Side-chain preferences of an antibody Fv modelled against a phage tail assembly chaperone

A tryptophan in a loop, flanked in sequence by leucines and a run of acidic residues, is the most distinctive feature of the site examined here. It belongs to the target, the phage XkdN-like tail assembly chaperone protein (TAC) from Bacteroidota. The binder is an antibody Fv. Every structure and binding outcome below is computed, and none has been measured.

Target sequence: MNTQISQDQINLWKSKYKDIFKITVEDKVAYLKKPDRKILAAATAASTNNPMKFNEVILLNCWLGGDEEIKTEDSYFLGVSAKINELIEVKQAELEKL

Starting Fv: VH: QVQLQESGPGLVKPSETLSLTCTVSGFSVSDYSVHWVRQAPGKGLEWLGVIFDSGKTNYNTPFTSRLTISVDTSKNQFSLKLSSVTAADTAVYYCARLEPNNLDHWGQGTLVTVSS VL: EIVLTQSPDFQSVTPKEKVTITCRASQSVFGQLHWYQQKPDQSPKLLIKHIDELESGIPSRFSGSGSGTDFTLTINSLEAEDAATYYCQQGWSYPYTFGQGTKLEIK

Computed backbone of the complex, before any changes:
């Protein structure tokens, strides 16, 4: 049928969260917040022998709304998984021995 | 103001179909899913199922053969049908709004008694 | 299916006491553990979401903690209106499930 999150809902999320993201896989969309260190730690711990668990933990704990098939159908989940690491911002650092 | 309200017949005969409606207001049905939960008298909460915006459903395992959940978006109404009821289906039935994976607003509930 | 087991099933408590209720999951729920309060003849009310996030309008005497499979709801100084049944719920995987409930009564 239709699964379109309203602009009012998107604006509400933007007022609550510093950064929100939209990931599109074909005709399905997911709206996510940026993972914090607590979520990243949980994802890292879960992924010891199953790297896909990392992405699953990020997806579910950062999920704001969108098409549920992304969470429940493997082909959509794998599509979103390819973009999960882009939610993780890493600043480059330099090391200097004094 | 977010509101959900269940309605339907309070008495249903064994082997018949229980039919309920949940009418919602204060939010868009495209922005939130609405889930059904029931509670037998003196017992705990039991999640029944949901219909997604795509039209796909997810039902708790014991109910997969008897449960039908539907939505009429033009009326802001969700419907629940449970076929072949027995006394074990006597419960208060709730509809509730999902806010990422928790149920943040609940209807007042409606008691359905299955009795001859 | 993820089974949630609460402890205790029932507790009779004195006002002003600290109360703890535990919820153990049969597998990890990764931050998707929520707590509800249900007073007699009322609908459940969300108290705490995502382990430790207090829902708006809920008194600060309520708090949640835990990780992995072991979670705790704490009422720091019990008030008479806190007499209710408390349920944990996991939102990690369908079907969503609830604990069997913990009933608190005032002595």
């Amino acid at each position: 049928m239709n699964t379109q999150i309203s602009q009012d809902q998107i604006n509400l999320w933007k007022s609550k969260y510093k950064d929100i993201f939209k990931i599109t896989v074909e005709d399905k969309v997911a709206y996510l917040k940026k993972p914090d260190r607590k979520i990243l730690a949980a994802a890292t711990a879960a992924s010891t022998n199953n790297p896909m668990k990392f992405n699953e933990v990020i997806l579910l704990n950062c999920w704001l709304g969108g098409d549920e098939e992304i969470k429940t159908e493997d082909s959509y989940f794998l599509g979103v998984s390819a973009k999960i690491n882009e939610l993780i911002e890493v600043k480059q650092a330099e090391l200097e021995k004094l | 103001q977010v509101q959900l309200q269940e309605s339907g017949p309070g008495l249903v005969k064994p082997s018949e179909t229980l039919s309920l409606t949940c009418t919602v207001s204060g939010f868009s049905v495209s922005d939130y899913s609405v889930h059904w939960v029931r509670q037998a008298p003196g017992k705990g909460l039991e999640w029944l199922g949901v219909i997604f915006d795509s039209g796909k459903t997810n039902y708790n395992t014991p109910f997969t053969s008897r449960l039908t959940i539907s939505v009429d978006t033009s009326k802001n109404q969700f419907s629940l049908k449970l076929s072949s009821v027995t006394a074990a289906d006597t419960a208060v039935y709730y509809c509730a709004r999902l806010e990422p994976n928790n149920l943040d607003h609940w209807g007042q509930g409606t008691l359905v008694t299955v009795s001859s | 299916e993820i089974v949630l087991t609460q402890s205790p099933d029932f507790q009779s408590v004195t006002p002003k006491e600290k109360v703890t209720i535990t919820c153990r999951a049969s597998q990890s729920v990764f931050g998707q553990l929520h707590w509800y309060q249900q007073k007699p003849d009322q609908s459940p009310k969300l108290l705490i979401k995502h382990i430790d996030e207090l829902e708006s309008g809920i008194p600060s005497r309520f708090s949640g903690s835990g990780s992995g499979t072991d979670f705790t709801l704490t009422i720091n100084s019990l008030e008479a209106e806190d007499a209710a049944t408390y349920y944990c719920q996991q939102g990690w995987s369908y079907p969503y499930t609830f604990g069997q409930g913990t009933k608190l009564e005032i002595k």

Residues are numbered sequentially along each chain, not by an antibody scheme. Binder residues are marked heavy or light. Each trial is compared with the reference, the best design so far, which is initially the starting Fv.

Trial 1. The sequence containing light tyrosine 94 to valine is predicted to bind far more loosely. In CDR-L3, the tyrosine hydrogen-bonds to target Glu68 and rests against Thr72. Valine lacks both its hydroxyl and its reach, which may be why the variant has no reliable docked structure. The reference stands.

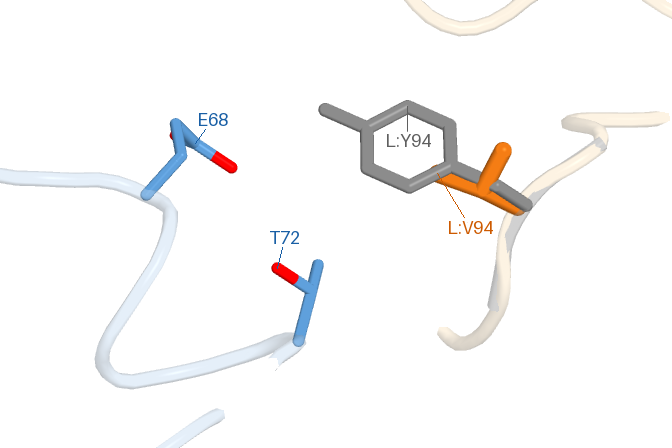
Light tyrosine 94 to valine, overlaid on the earlier pose beside target Glu68 and Thr72, with the old side chain gray, the new one orange and target residues blue. Throughout, dashed lines are the polar contacts of just the one model drawn; only those that persist from model to model count as bonds in the text.

Trial 2. With heavy tyrosine 32 to phenylalanine and light glycine 31 to valine installed, the Fv is expected to be a far inferior binder. The first mutation, in CDR-H1, removes the hydroxyl from a residue hydrogen-bonded to target Gln9. The second adds bulk in CDR-L1, where glycine only grazes target Asn61. No dependable complex emerges, either change could be responsible, and neither is kept.

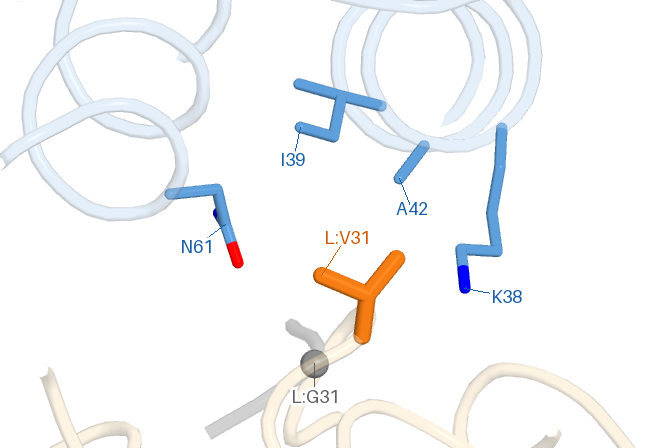
Light glycine 31 to valine, with target Lys38, Ile39, Ala42 and Asn61.

Trial 3. Mutating heavy proline 100 to tyrosine and light phenylalanine 30 to threonine leaves the predicted hold much looser. The CDR-H3 proline lies against target Trp63 and Leu64, while the CDR-L1 phenylalanine covers target Ala46, Lys53 and Val57. Enlarging one and shrinking the other plausibly disturbs two nonpolar patches, but the variant's placement is uncertain and the effects cannot be separated. Both are dropped.

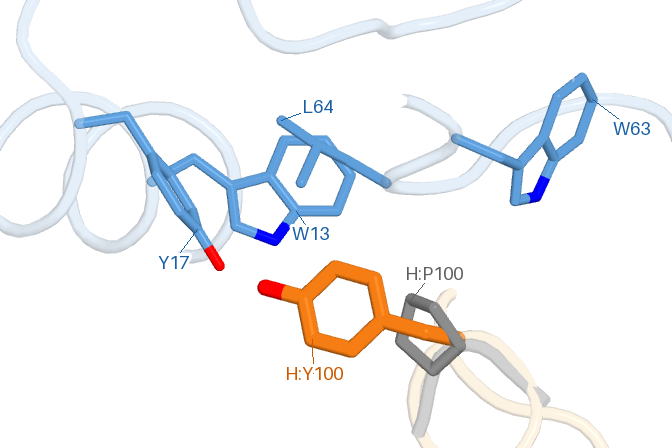
Heavy proline 100 to tyrosine, overlaid on the earlier pose with target Trp13, Tyr17, Trp63 and Leu64.

Trial 4. Applied to the reference, heavy tyrosine 32 to phenylalanine with heavy asparagine 101 to threonine strongly disfavors modelled binding. The hydroxyl facing target Gln9 is again removed, and a branched residue replaces a CDR-H3 asparagine that merely brushes target Leu60 and Lys71. The variant does not dock convincingly and is set aside. Suspicion falls on the mutation shared with trial 2, although neither trial isolates it.

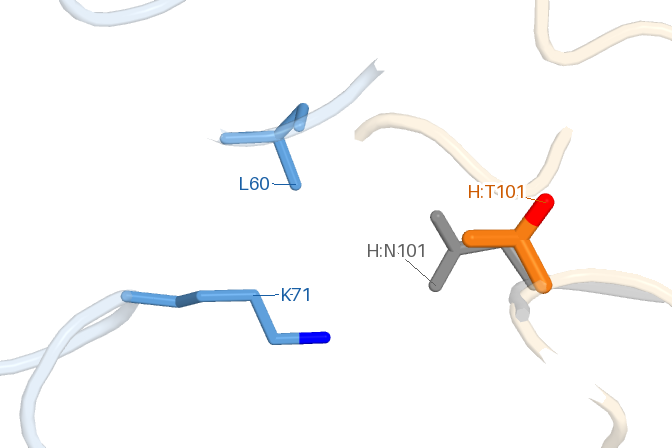
Heavy asparagine 101 to threonine, overlaid on the earlier pose with target Leu60 and Lys71.

Trial 5. For light phenylalanine 30 to tyrosine, the finding is that predicted binding improves. Both rings lie on target Ala46, Lys53 and Val57, and the backbone hydrogen bond to target Asn61 persists. A hydroxyl may suit a patch bordered by lysine, but the unchanged contacts do not explain the gain. This variant becomes the reference.

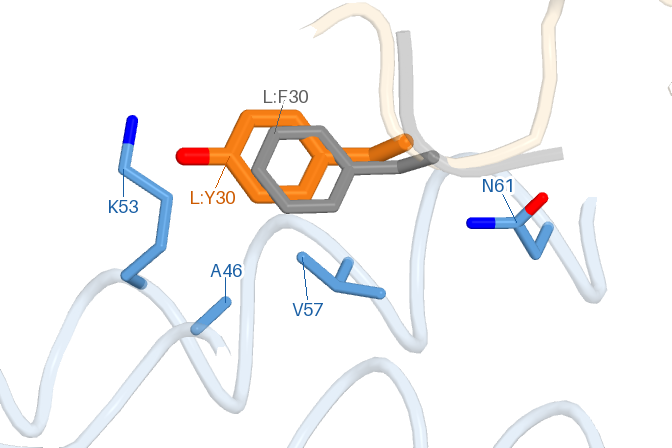
Light phenylalanine 30 to tyrosine, with target Ala46, Lys53, Val57 and Asn61.

Trial 6. According to the structural model, heavy aspartate 31 to serine greatly decreases binding. The CDR-H1 aspartate hydrogen-bonds to both the side chain and backbone of target Ser6 and touches Gln9. Serine bonds instead to the backbone of target Gln4, while light Lys49 comes near the like charge of target Lys16. A carboxylate probably grips this N-terminal segment better than a short hydroxyl, and the aspartate stays.

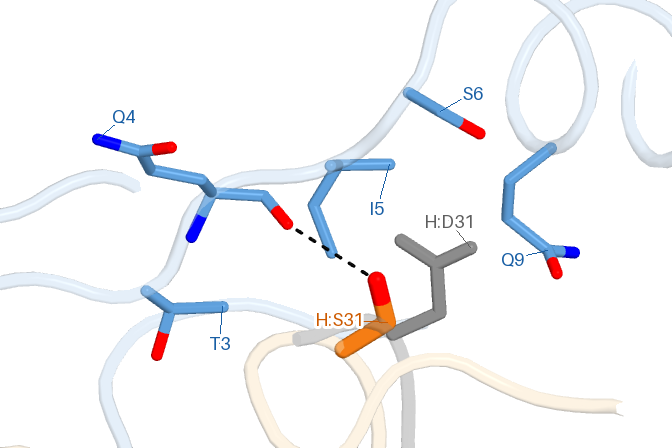
Heavy aspartate 31 to serine, with target Thr3, Gln4, Ile5, Ser6 and Gln9.

Trial 7. The sequence containing light tyrosine 30 to asparagine is computed to bind much more loosely. It yields no trustworthy pose, presumably because a small amide cannot replace the ring spread over target Ala46, Lys53 and Val57. The reference keeps its tyrosine.

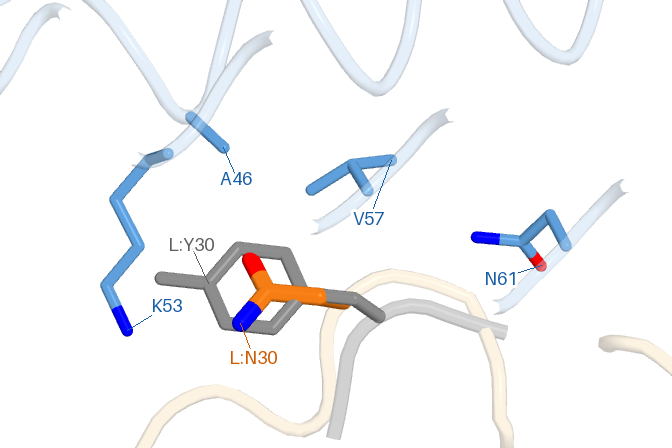
Light tyrosine 30 to asparagine, with target Ala46, Lys53, Val57 and Asn61.

Trial 8. With light tyrosine 94 to serine installed, the Fv is predicted to be a markedly inferior binder. The tyrosine's contacts with target Glu68 and Thr72 give way to an unresolved binding mode, and the mutation is discarded. Since neither serine nor valine substitutes, the position seems to need the ring's size and reach.

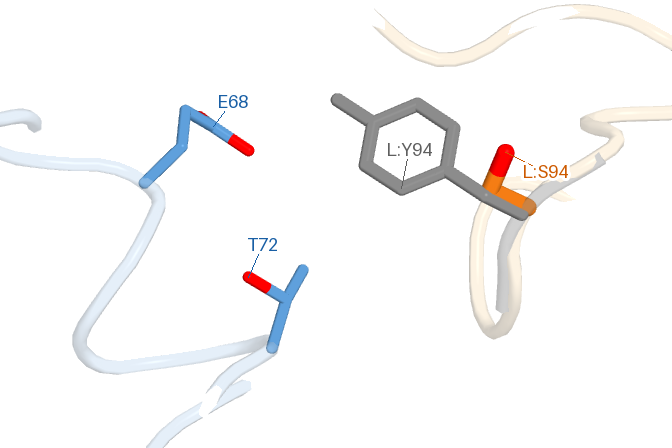
Light tyrosine 94 to serine, overlaid on the earlier pose with target Glu68 and Thr72.

Trial 9. Light tryptophan 92 to tyrosine leaves the modelled hold about as it was. The CDR-L3 tryptophan sits against target Glu56, Val57 and Leu60. Tyrosine gives up the valine contact but hydrogen-bonds to target Lys53 and Glu56, so polar gains may offset lost packing. The reference is unchanged.

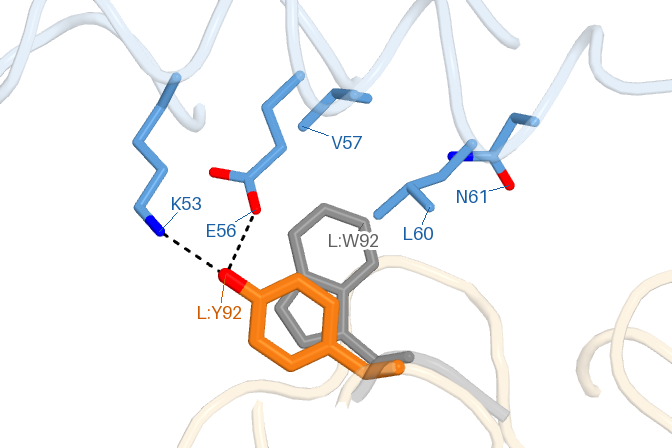
Light tryptophan 92 to tyrosine, with target Lys53, Glu56, Val57, Leu60 and Asn61.

Trial 10. Applied to the reference, heavy serine 30 to threonine is roughly neutral for predicted binding. This CDR-H1 position still touches target Thr3 but loses its hydrogen bond to the Gln4 backbone, which apparently matters little. Serine is retained.

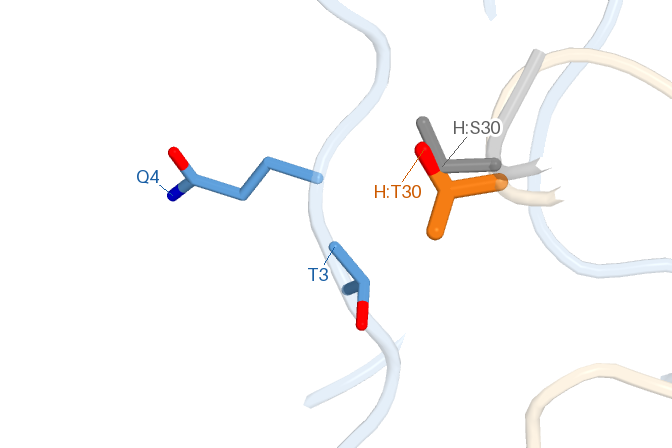
Heavy serine 30 to threonine, with target Thr3 and Gln4.

Trial 11. For heavy aspartate 53 to asparagine together with heavy asparagine 102 to aspartate, computed binding improves. In CDR-H2, a residue that scarcely reached target Asn2 and Thr3 now hydrogen-bonds to Thr3 and Asp67, and shedding its charge may help beside that acidic loop. In CDR-H3, heavy Asp102 packs against and hydrogen-bonds to target Trp13, where asparagine had no stable contact. The pose shifts, moving heavy Asp31 from target Ser6 to Gln4. Neither mutation can be credited alone, and both enter the reference.

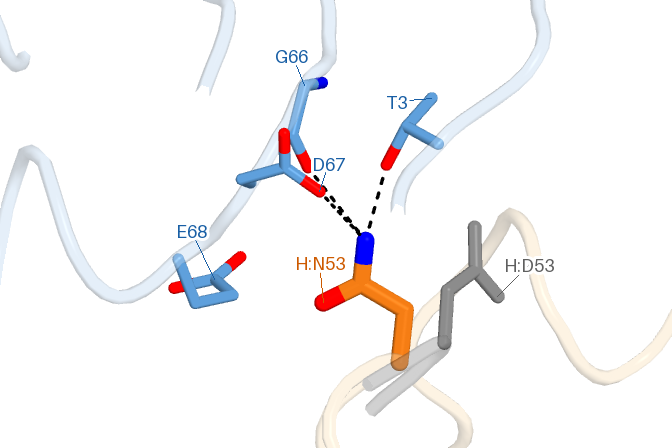
Heavy aspartate 53 to asparagine, with target Thr3, Gly66, Asp67 and Glu68.

Trial 12. According to the model, heavy asparagine 53 to threonine increases binding. Threonine keeps the hydrogen bond to target Thr3 and exchanges the one to Asp67 for packing against Ile5, a role suited to its methyl group. The pose shifts again, returning heavy Asp31 to target Ser6 and Gln9, so the benefit may be partly indirect. The threonine is carried forward.

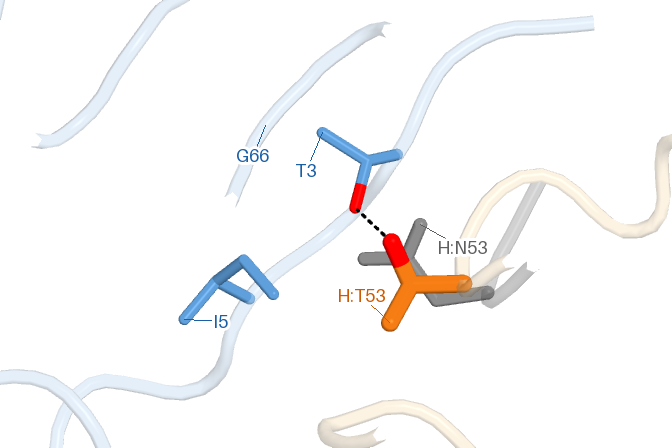
Heavy asparagine 53 to threonine, with the old binder overlaid on the new pose near target Thr3, Ile5 and Gly66.

Trial 13. The sequence containing light tyrosine 30 to aspartate and light glycine 31 to arginine is expected to bind far more loosely. Of the tyrosine's partners, aspartate retains only target Val57. Arginine gains packing against target Lys38, Ala42 and Asn61 but brings positive charge close to that lysine, whose salt bridge with light Glu53 disappears. Ring loss and repulsion could both contribute, and the pair is not adopted.

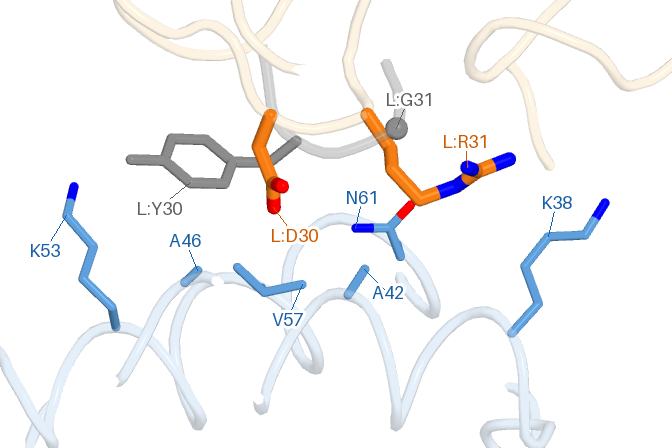
Light tyrosine 30 to aspartate and light glycine 31 to arginine, with target Lys38, Ala42, Ala46, Lys53, Val57 and Asn61.

Trial 14. With heavy leucine 103 to aspartate installed, the Fv is modelled as a far poorer binder. Neither residue at this CDR-H3 position makes lasting contact with the target. Heavy Asp102 gains a salt bridge to target Lys16, while heavy Ser54 and Lys56 lose their packing on target Asn2 and Met1. These exchanges do not readily explain so large a penalty; the leucine may support the loop from within. It remains in the reference.

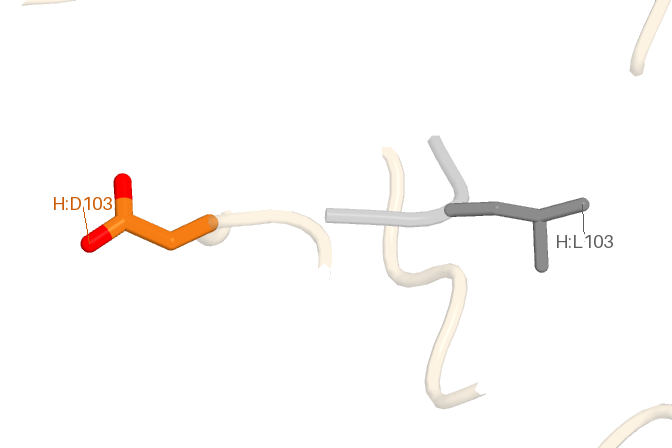
Heavy leucine 103 to aspartate, with the old binder overlaid on the new pose and no target residue near enough to draw.

Trial 15. Heavy tyrosine 32 to leucine leaves the predicted hold looser. Leucine hardly reaches target Gln9, which the tyrosine both packs against and hydrogen-bonds to, and heavy Thr53 loses contact with target Ile5. Alongside the paired mutations of trials 2 and 4, this suggests a preference for a hydroxyl-bearing ring. The tyrosine stays.

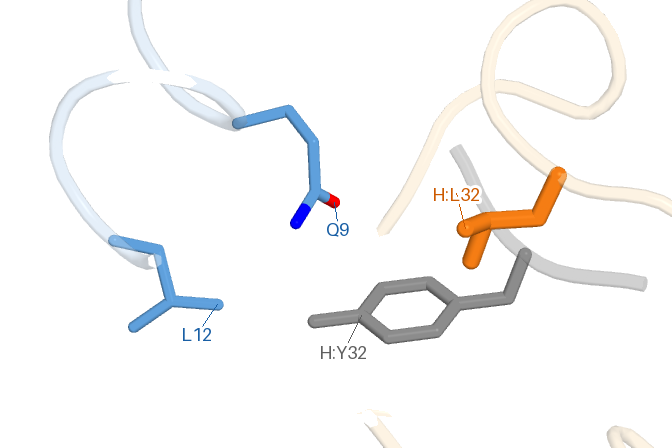
Heavy tyrosine 32 to leucine, with target Gln9 and Leu12.

The best design overall is that of trial 12, which differs from the start by light Tyr30, heavy Thr53 and heavy Asp102. It is predicted to bind far better than the starting Fv, with a confidently modelled interface.

Final Fv: VH: QVQLQESGPGLVKPSETLSLTCTVSGFSVSDYSVHWVRQAPGKGLEWLGVIFTSGKTNYNTPFTSRLTISVDTSKNQFSLKLSSVTAADTAVYYCARLEPNDLDHWGQGTLVTVSS VL: EIVLTQSPDFQSVTPKEKVTITCRASQSVYGQLHWYQQKPDQSPKLLIKHIDELESGIPSRFSGSGSGTDFTLTINSLEAEDAATYYCQQGWSYPYTFGQGTKLEIK

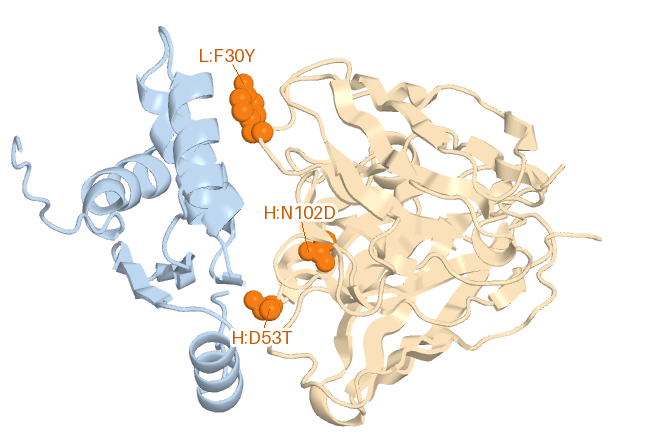
The whole final complex, with the target pale blue, the binder pale orange and side chains that differ from the start as orange spheres.

In the light chain, the predictions favor aromatic cover for the target helix bearing Val57 and Leu60: tyrosine at light 30, and tryptophan or tyrosine at light 92. Light Gln32 hydrogen-bonds to target Leu60 and Asn61, while light Asp52 and Glu53 pair with target Lys38, although these three positions are not varied. Tyrosine is also preferred at light 94, even though its early contacts are not evident in the final interface.

In the heavy chain, the predictions favor hydrogen bonding combined with packing along the target's N-terminal segment: heavy Asp31 at Ser6, heavy Tyr32 at Gln9, and a small neutral heavy Thr53 at Thr3 and Ile5. Heavy Pro100 meets target Leu64, and heavy Phe52 and Lys56 engage target Glu68 and Glu69. The separate contribution of heavy Asp102 remains unknown. The models argue against small residues at light 30 and 94, serine at heavy 31, leucine at heavy 32 and aspartate in place of heavy Leu103. More tentatively, since the evidence comes from paired mutations, they disfavor a large ring at heavy 100 and bulk or positive charge at light 31, beside target Lys38.